# Mutating a nanobody against phosphocarrier protein HPr

The target is the phosphocarrier protein HPr from an Opitutae bacterium, and the sequence used may represent one domain of it. The site spans several strands and adjoining loops, including a stretch near the N-terminus.

Target sequence: MSEPFDSEDLAIRTEQLVVVNEMGVHARPAAMVVRITNKYEGQIWVEKEGQDDRVNGKSIMGIMMLAAGPGSKLTIFTNSPQADELFAELRQLFAGKFQDG

Starting nanobody (VHH): QVQLVESGGGSVQAGGSLRLSCAASGNISSFYIVGWFRQAPGKEREGVAALLPRPGTIYYADSVKGRFTVSLDNAKNTVYLQMNSLKPEDTALYYCAALGRLPPSGRVRISDFDYWGQGTQVTVSA

In silico complex, binder last:
């Protein structure tokens, strides 16, 4: 049974992903991200490296507001108890260059 | 520069109550996490409660769940920890801390918190 946090671990996870597709995270990739993130409980926030903008990772408009172009590094913050599954799906999506795009 | 100042600590007998305050000099809702931590003599610092100011989600350590309550007053830039049914094992130096930047990857750990208060002592006698 997982705890909300302990003395050294707050059960809050981050993952850094890199945008590798040539068109960046426009409307269609953003929708694909949100389809994944909305499957999981908890909050998901996304921040683009070099900017103080943080967006709701479950909002398609939020993801699009990042204006994440090729090479962008995105940090995903989540308190989901399903963080391992979430990150695995997002890694696959990003590594696959949003395959249908 | 953000500063955090705790207050409200003191001595009480078991079963008593105390309310701790953590006043921030900056906008407390801009943090990812605001947490309460404690350290008893000879022990490791441990998490007590955490608040995600947006949207207001709160987590408690199992040892305090049902006895402690966190709340946020955005207008005063202050987070409170209401401690009820206090036990001698709650005796510790209590810290407020805030996470302003996400670590790049991995778990968010106590060492990732950017801002720390000086602490306020809580002593619970049998």
């Amino acid at each position: 049974m997982s705890e909300p946090f302990d003395s050294e671990d707050l059960a809050i996870r981050t993952e850094q992903l890199v945008v590798v597709n040539e068109m960046g995270v426009h409307a269609r990739p953003a929708a694909m991200v949100v389809r994944i993130t909305n499957k999981y409980e908890g909050q998901i926030w996304v921040e683009k490296e070099g900017q103080d903008d943080r967006v709701n990772g479950k909002s398609i408009m939020g993801i699009m507001m990042l204006a994440a172009g090729p090479g962008s590094k995105l940090t995903i913050f989540t308190n989901s108890p399903q963080a391992d599954e979430l990150f695995a799906e997002l890694r696959q999506l990003f590594a696959g260059k949003f395959q249908d795009g | 520069q953000v500063q955090l100042v705790e207050s409200g600590g003191g001595s009480v007998q078991a079963g008593g109550s105390l309310r701790l305050s953590c006043a921030a000099s900056g906008n407390i809702s801009s943090f990812y996490i605001v947490g309460w931590f404690r350290q008893a003599p000879g022990k490791e610092r441990e998490g007590v409660a955490a608040l995600l100011p947006r949207p207001g989600t709160i987590y408690y350590a199992d040892s305090v769940k049902g006895r402690f309550t966190v709340s946020l007053d955005n207008a005063k830039n202050t987070v409170y920890l209401q401690m009820n049914s206090l036990k001698p094992e709650d005796t510790a130096l209590y810290y407020c801390a805030a996470l302003g930047r996400l670590p790049p990857s991995g778990r968010v750990r106590i060492s990732d918190f950017d801002y720390w208060g000086q602490g306020t002592q809580v002593t619970v006698s049998a």

All structures and binding effects here are a prediction model's guesses, presumably sensible ones, and none is measured. Numbering is sequential along each chain and follows no antibody scheme. Mutations are always in the binder, and the starting nanobody is the first working design.

## P to H at position 103, G to T at 106, R to W at 107

This mutant is predicted to diminish binding, and it has no reliable pose. In the working design, binder P103 and G106 hydrogen-bond through their backbones to target T14, while binder R107 forms a salt bridge with target D9. Tryptophan cannot keep that charge pair, and threonine may restrict a backbone shape that glycine allows.

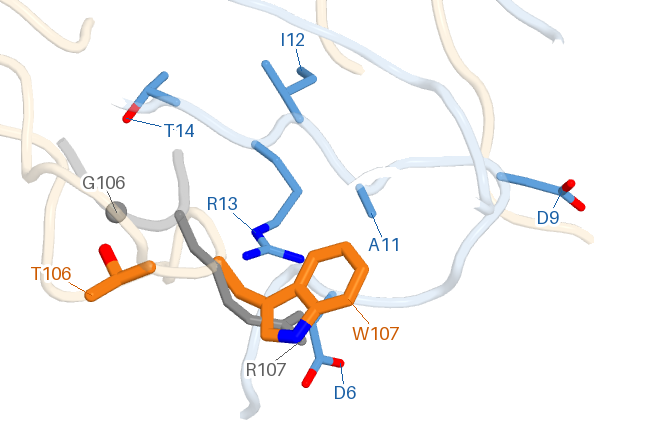
R to W at 107 and G to T at 106 near target D9, R13 and T14, with old side chains gray, new ones orange and target residues blue. The close-ups each come from a single predicted structure, whose polar contacts are dashed; the description keeps to bonds found in a majority of the models.

## S to Q at position 30, R to W at 54, R to Q at 107

Predicted affinity is lower. Binder S30 has no steady contact, while binder R54 and R107 lie near the like charges of target R54 and R13. Any relief of repulsion may be outweighed by losing the salt bridge to target D9, though the mutant's placement is too uncertain to tell.

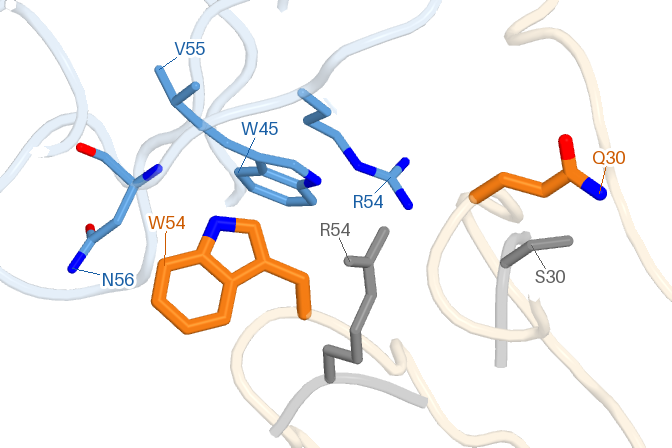
R to W at 54 and S to Q at 30, with target W45 and R54.

## Y to Q at position 32, I to W at 33, R to L at 54

The mutant comes out behind in the prediction, without a dependable pose. Binder Y32 normally hydrogen-bonds to target E47 and rests against target R54 and F77, and binder I33 touches target I12. Glutamine gives up the ring and tryptophan may be too bulky, perhaps outweighing the removal of a like charge at binder position 54.

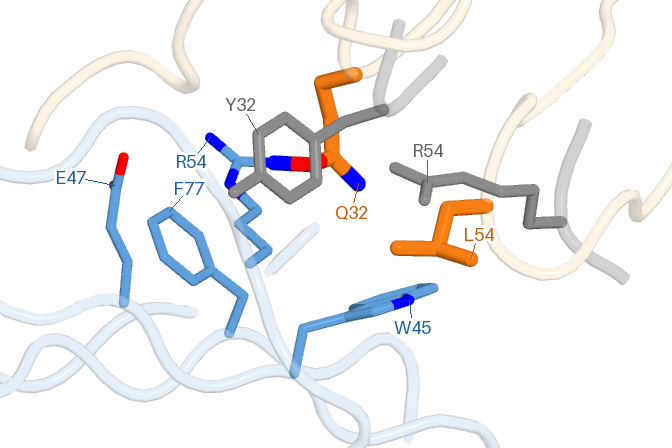
R to L at 54 and Y to Q at 32, with target E47, R54 and F77.

## Y to E at position 32, F to I at 113

This pair is predicted to diminish binding. No convincing complex emerges, but glutamate would put a negative charge near target E47, where tyrosine offers a hydrogen bond. Isoleucine may also fall short of target L10, which binder F113 covers.

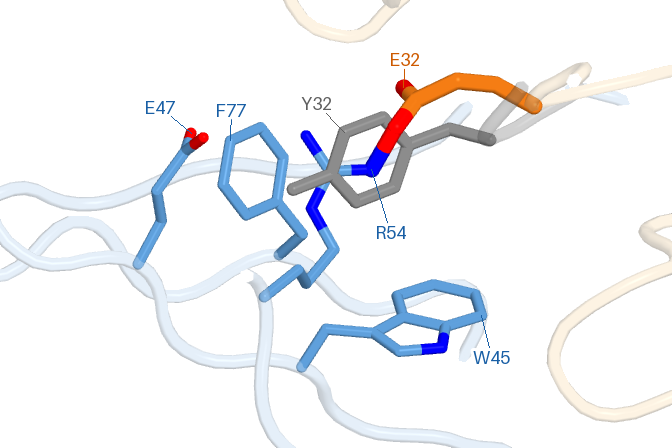
Y to E at 32, with target W45, E47, R54 and F77.

## S to N at position 30, P to D at 104, I to S at 110

Predicted affinity is lower, and the pose is unresolved. Binder P104 shares a backbone hydrogen bond with target Q16, and binder I110 leans on target E8. Losing proline's rigidity might loosen CDR3, but that effect cannot be separated from those of the other mutations.

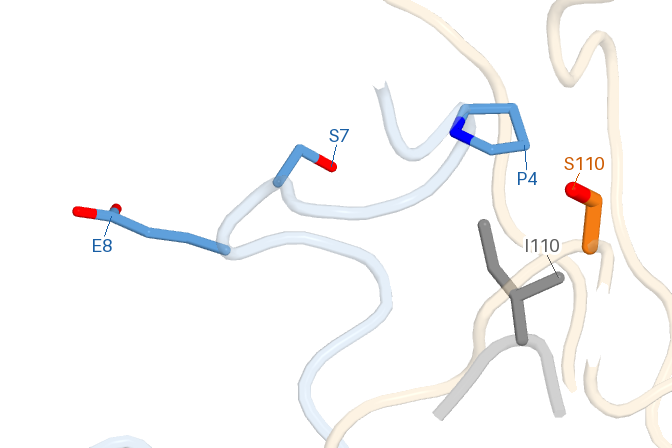
I to S at 110, with target P4, S7 and E8.

## R to S at position 54, L to Y at 102, G to D at 106

In the prediction this mutant falls behind and cannot be placed reliably. Binder L102 fits against target T14, T75 and F77, where tyrosine may be too large. Aspartate could also disturb the backbone pairing of binder G106 with target T14. The starting nanobody remains the working design.

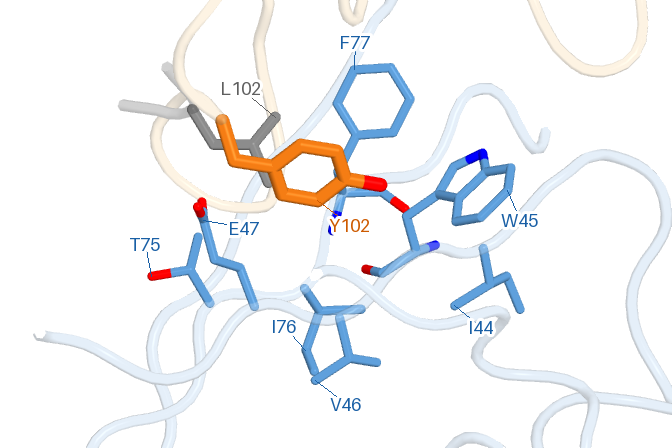
L to Y at 102, overlaid on the earlier pose, with target W45, T75 and F77.

## L to T at position 52, R to K at 109

These mutations are predicted to boost binding, and both enter the working design. Binder L52 lies against target F77, whereas T52 hydrogen-bonds to target R54, suggesting that a polar group suits this spot. Binder R109 only grazes target E8, and K109 has no lasting contact.

The interface also shifts elsewhere. The backbone of binder F31 gains a hydrogen bond to target R54, binder I58 meets target I12, and binder Y59 trades packing on target N79 for L10. Binder D62 leaves the like-charged target E3, which may help too.

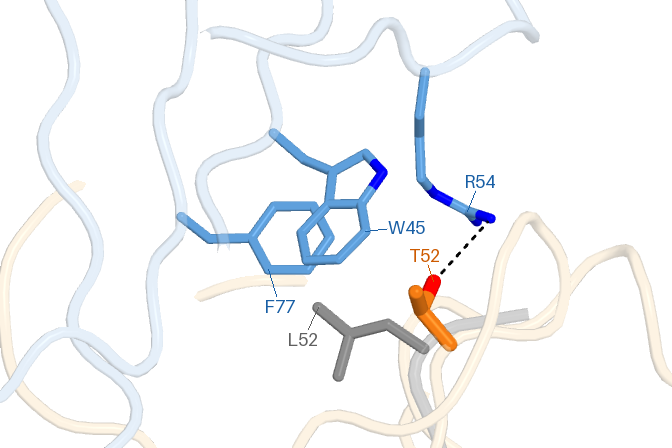
L to T at 52, with the old binder overlaid on the new pose beside target W45, R54 and F77.

## T to E at position 52, S to Q at 105

Predicted affinity is much lower, with no trustworthy pose. Binder S105 hydrogen-bonds to the backbone of target Q16, a short reach that glutamine may overshoot. Glutamate replaces the threonine bonded to target R54, but its charge should suit arginine, so position 105 is the likelier problem.

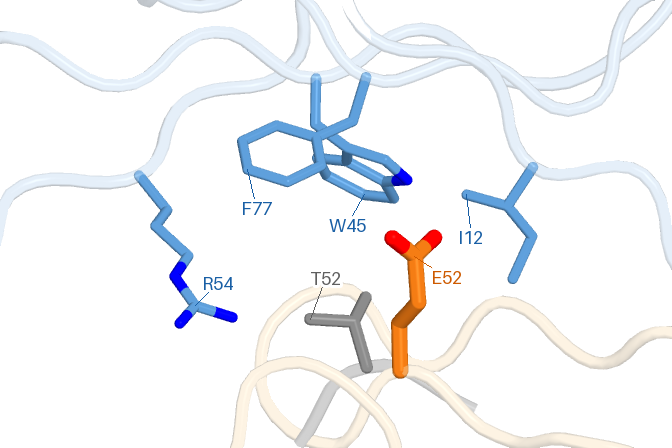
T to E at 52, with target I12, W45, R54 and F77.

## P to V at position 53, P to F at 55, V to I at 108

This mutant comes out far behind in the prediction. In the working design, binder P53 brushes target R54, binder P55 rests on target W45, and binder V108 holds target I12 by backbone and side chain. Removing two prolines could reshape CDR2, but without a credible pose the cause stays open.

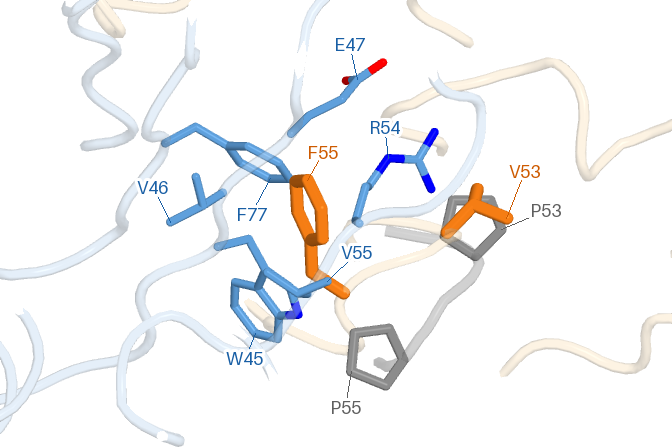
P to F at 55 and P to V at 53, overlaid on the earlier pose, with target W45, R54 and V55.

## T to E at position 52, P to F at 55, L to I at 102

Predicted affinity is higher, and all three mutations carry forward. Binder E52 forms a salt bridge with target R54 in place of threonine's hydrogen bond. Binder F55 keeps proline's contact with target W45 and extends across target R54, V55 and N56. Binder I102 retains target T14 and F77 but loses T75, and binder P103 stops packing against target T14.

Charge pairing and broader coverage plausibly explain the gain, though neither is isolated. Both E52 and F55 appear in earlier losing mutants, so their companions there, Q105 and V53, become more suspect.

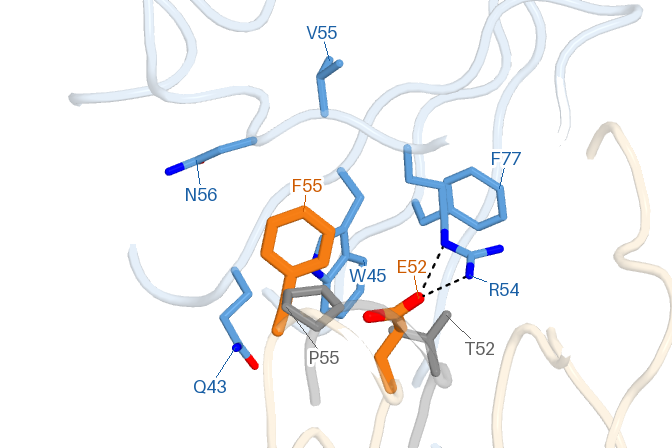
P to F at 55 and T to E at 52, with target W45, R54, V55 and N56.

## S to Q at position 105, V to I at 108, S to E at 111

The combination is predicted to diminish binding sharply and yields no settled pose. Binder S105 hydrogen-bonds to target T14 and Q16, whereas binder S111 has no steady partner. Glutamine at 105 again accompanies a large loss, although the added charge at 111 or extra bulk beside target I12 could contribute.

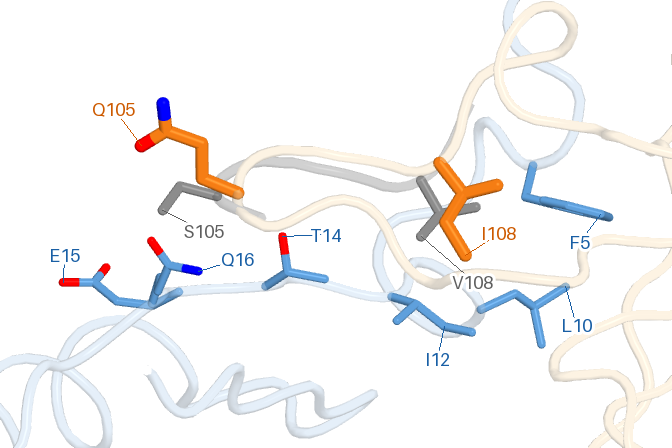
V to I at 108 and S to Q at 105, with target I12, T14 and Q16.

## P to V at position 103, V to I at 108, I to G at 110

This mutant comes out ahead in the prediction and becomes the working design. Binder I108 keeps valine's hold on target I12, reaches target T14 with its larger side chain, and adds a backbone hydrogen bond to target L10. Binder V103 and G110 preserve the backbone bonds to target T14 and E8, respectively.

Binder framework residues F37 and R45 now press against target E8, with R45 forming a salt bridge, perhaps because glycine makes room. Binder I102 loses contact with target T14. Isoleucine at 108 is evidently acceptable here, despite its presence in earlier losses.

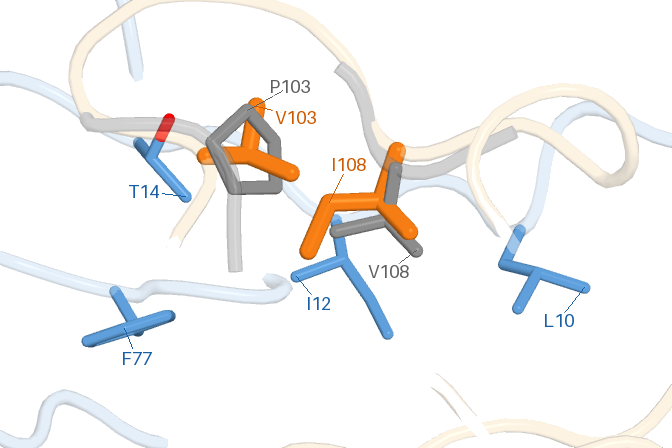
V to I at 108 and P to V at 103, with target L10, I12 and T14.

## F to I at position 55, Y to W at 59

Predicted affinity is essentially unchanged, so neither mutation is kept. Binder I55 touches only target W45, giving up phenylalanine's wider coverage, and binder Y32 loses target F77. Binder W59 still lies against target L10 and adds a hydrogen bond to its backbone. The gains and losses may cancel.

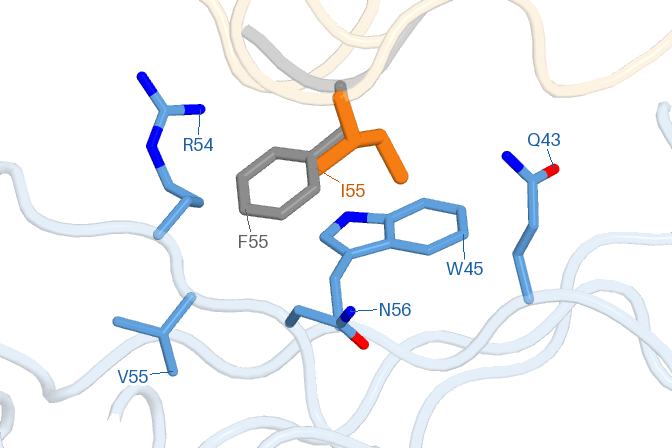
F to I at 55, with target W45, R54, V55 and N56.

## E to L at position 52, S to L at 105, G to S at 106

The prediction puts this mutant far behind, with its placement uncertain. Leucine can supply neither the salt bridge from binder E52 to target R54 nor the side-chain hydrogen bond from binder S105 to target Q16. Serine at 106 may also crowd the backbone pairing with target T14.

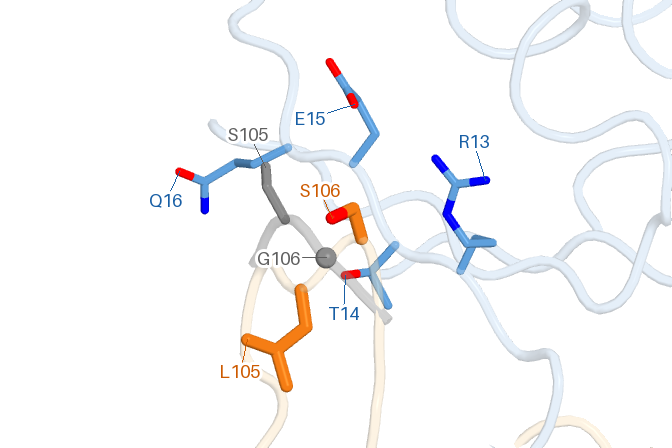
S to L at 105 and G to S at 106, overlaid on the earlier pose, with target R13 through Q16.

## G to P at position 106, R to H at 107, I to F at 108

Binding is predicted to diminish greatly, and no reliable complex appears. All three original residues grip the target stretch from D9 to T14. Proline lacks a backbone hydrogen-bond donor, histidine is a poor salt-bridge partner for target D9, and phenylalanine may overfill the space beside target I12.

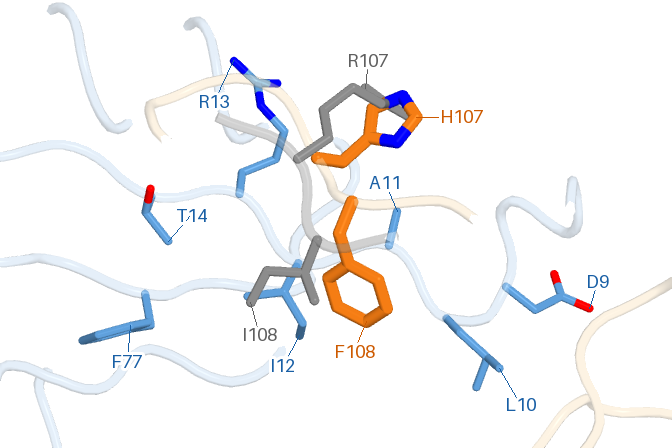
I to F at 108 and R to H at 107, with target D9, I12, R13 and T14.

## T to Q at position 57, G to V at 106, G to H at 110

Predicted affinity is far lower. Binder T57 hardly reaches target Q43, but binder G106 and G110 pair with the backbones of target T14 and E8. Bulky side chains could obstruct those close approaches, although there is no firm pose to confirm it.

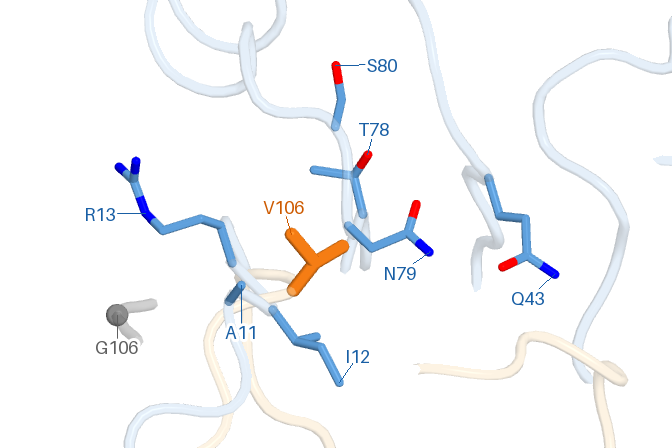
G to V at 106, overlaid on the earlier pose, with target A11, I12 and R13.

## Y to V at position 59, V to I at 103, I to H at 108

This mutant lands far behind in the prediction, lacks a dependable pose and is set aside. Polar histidine probably replaces the packing of binder I108 against target I12 and T14 poorly, and valine at 59 may not reach target L10. Binder position 103 bonds through its backbone, making it a less obvious cause.

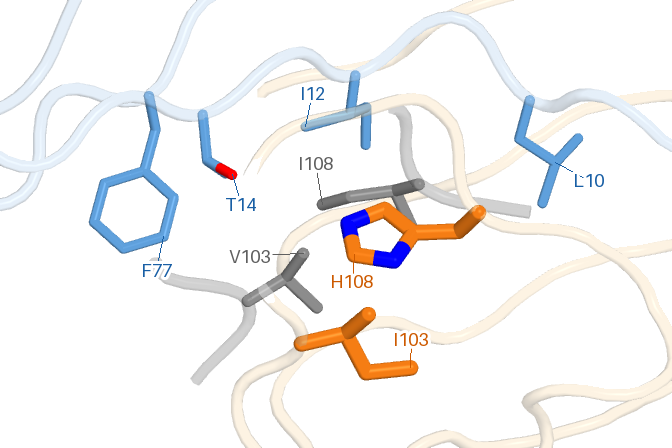
I to H at 108 and V to I at 103, with target L10, I12, T14 and F77.

## The resulting design

The best design is the one completed by P to V at position 103, V to I at 108 and I to G at 110. It also carries E52, F55, I102 and K109. Its predicted affinity is far higher than the starting nanobody's, with moderate confidence in the modelled interface.

Final sequence: QVQLVESGGGSVQAGGSLRLSCAASGNISSFYIVGWFRQAPGKEREGVAALEPRFGTIYYADSVKGRFTVSLDNAKNTVYLQMNSLKPEDTALYYCAALGRIVPSGRIKGSDFDYWGQGTQVTVSA

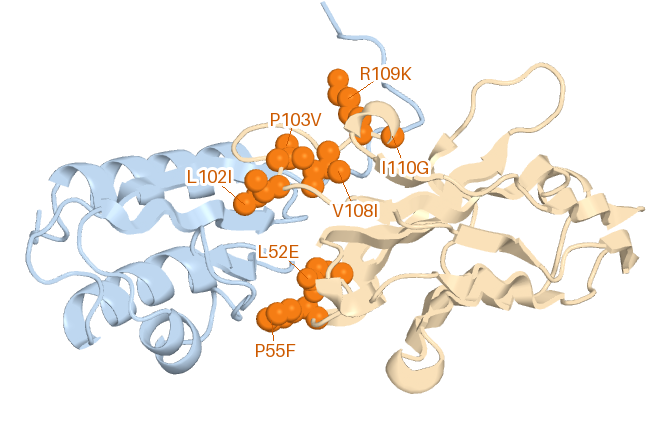
The whole final complex, with the target pale blue, the binder pale orange and side chains that differ from the start as orange spheres.

## What this target wants from a binder

The predictions favor a CDR3 that runs along the target from E8 to Q16, held largely by backbone hydrogen bonds. On the binder, that means a short hydrogen-bonding serine at 105, glycine at 106, arginine at 107 for target D9, and an aliphatic residue at 108 for target I12 and T14. Glycine at 110 accompanies a salt bridge from binder R45 to target E8, while the rings of binder F37, Y59 and F113 cover target L10.

Around target W45 and R54, the favored binder has glutamate at 52 and a hydrophobic residue at 55. Phenylalanine covers the most there, though isoleucine paired with W59 fares similarly. Binder Y32 adds a ring and a hydrogen bond to target E47.

The predictions argue against replacing binder Y32, S105, G106 or R107, and against phenylalanine or histidine at 108. Mutants that remove binder R54 also fall behind, despite its like-charged neighbor in the starting pose. Because every mutant combines several mutations, these preferences are inferences, and a residue found in a losing combination can still belong in a better one.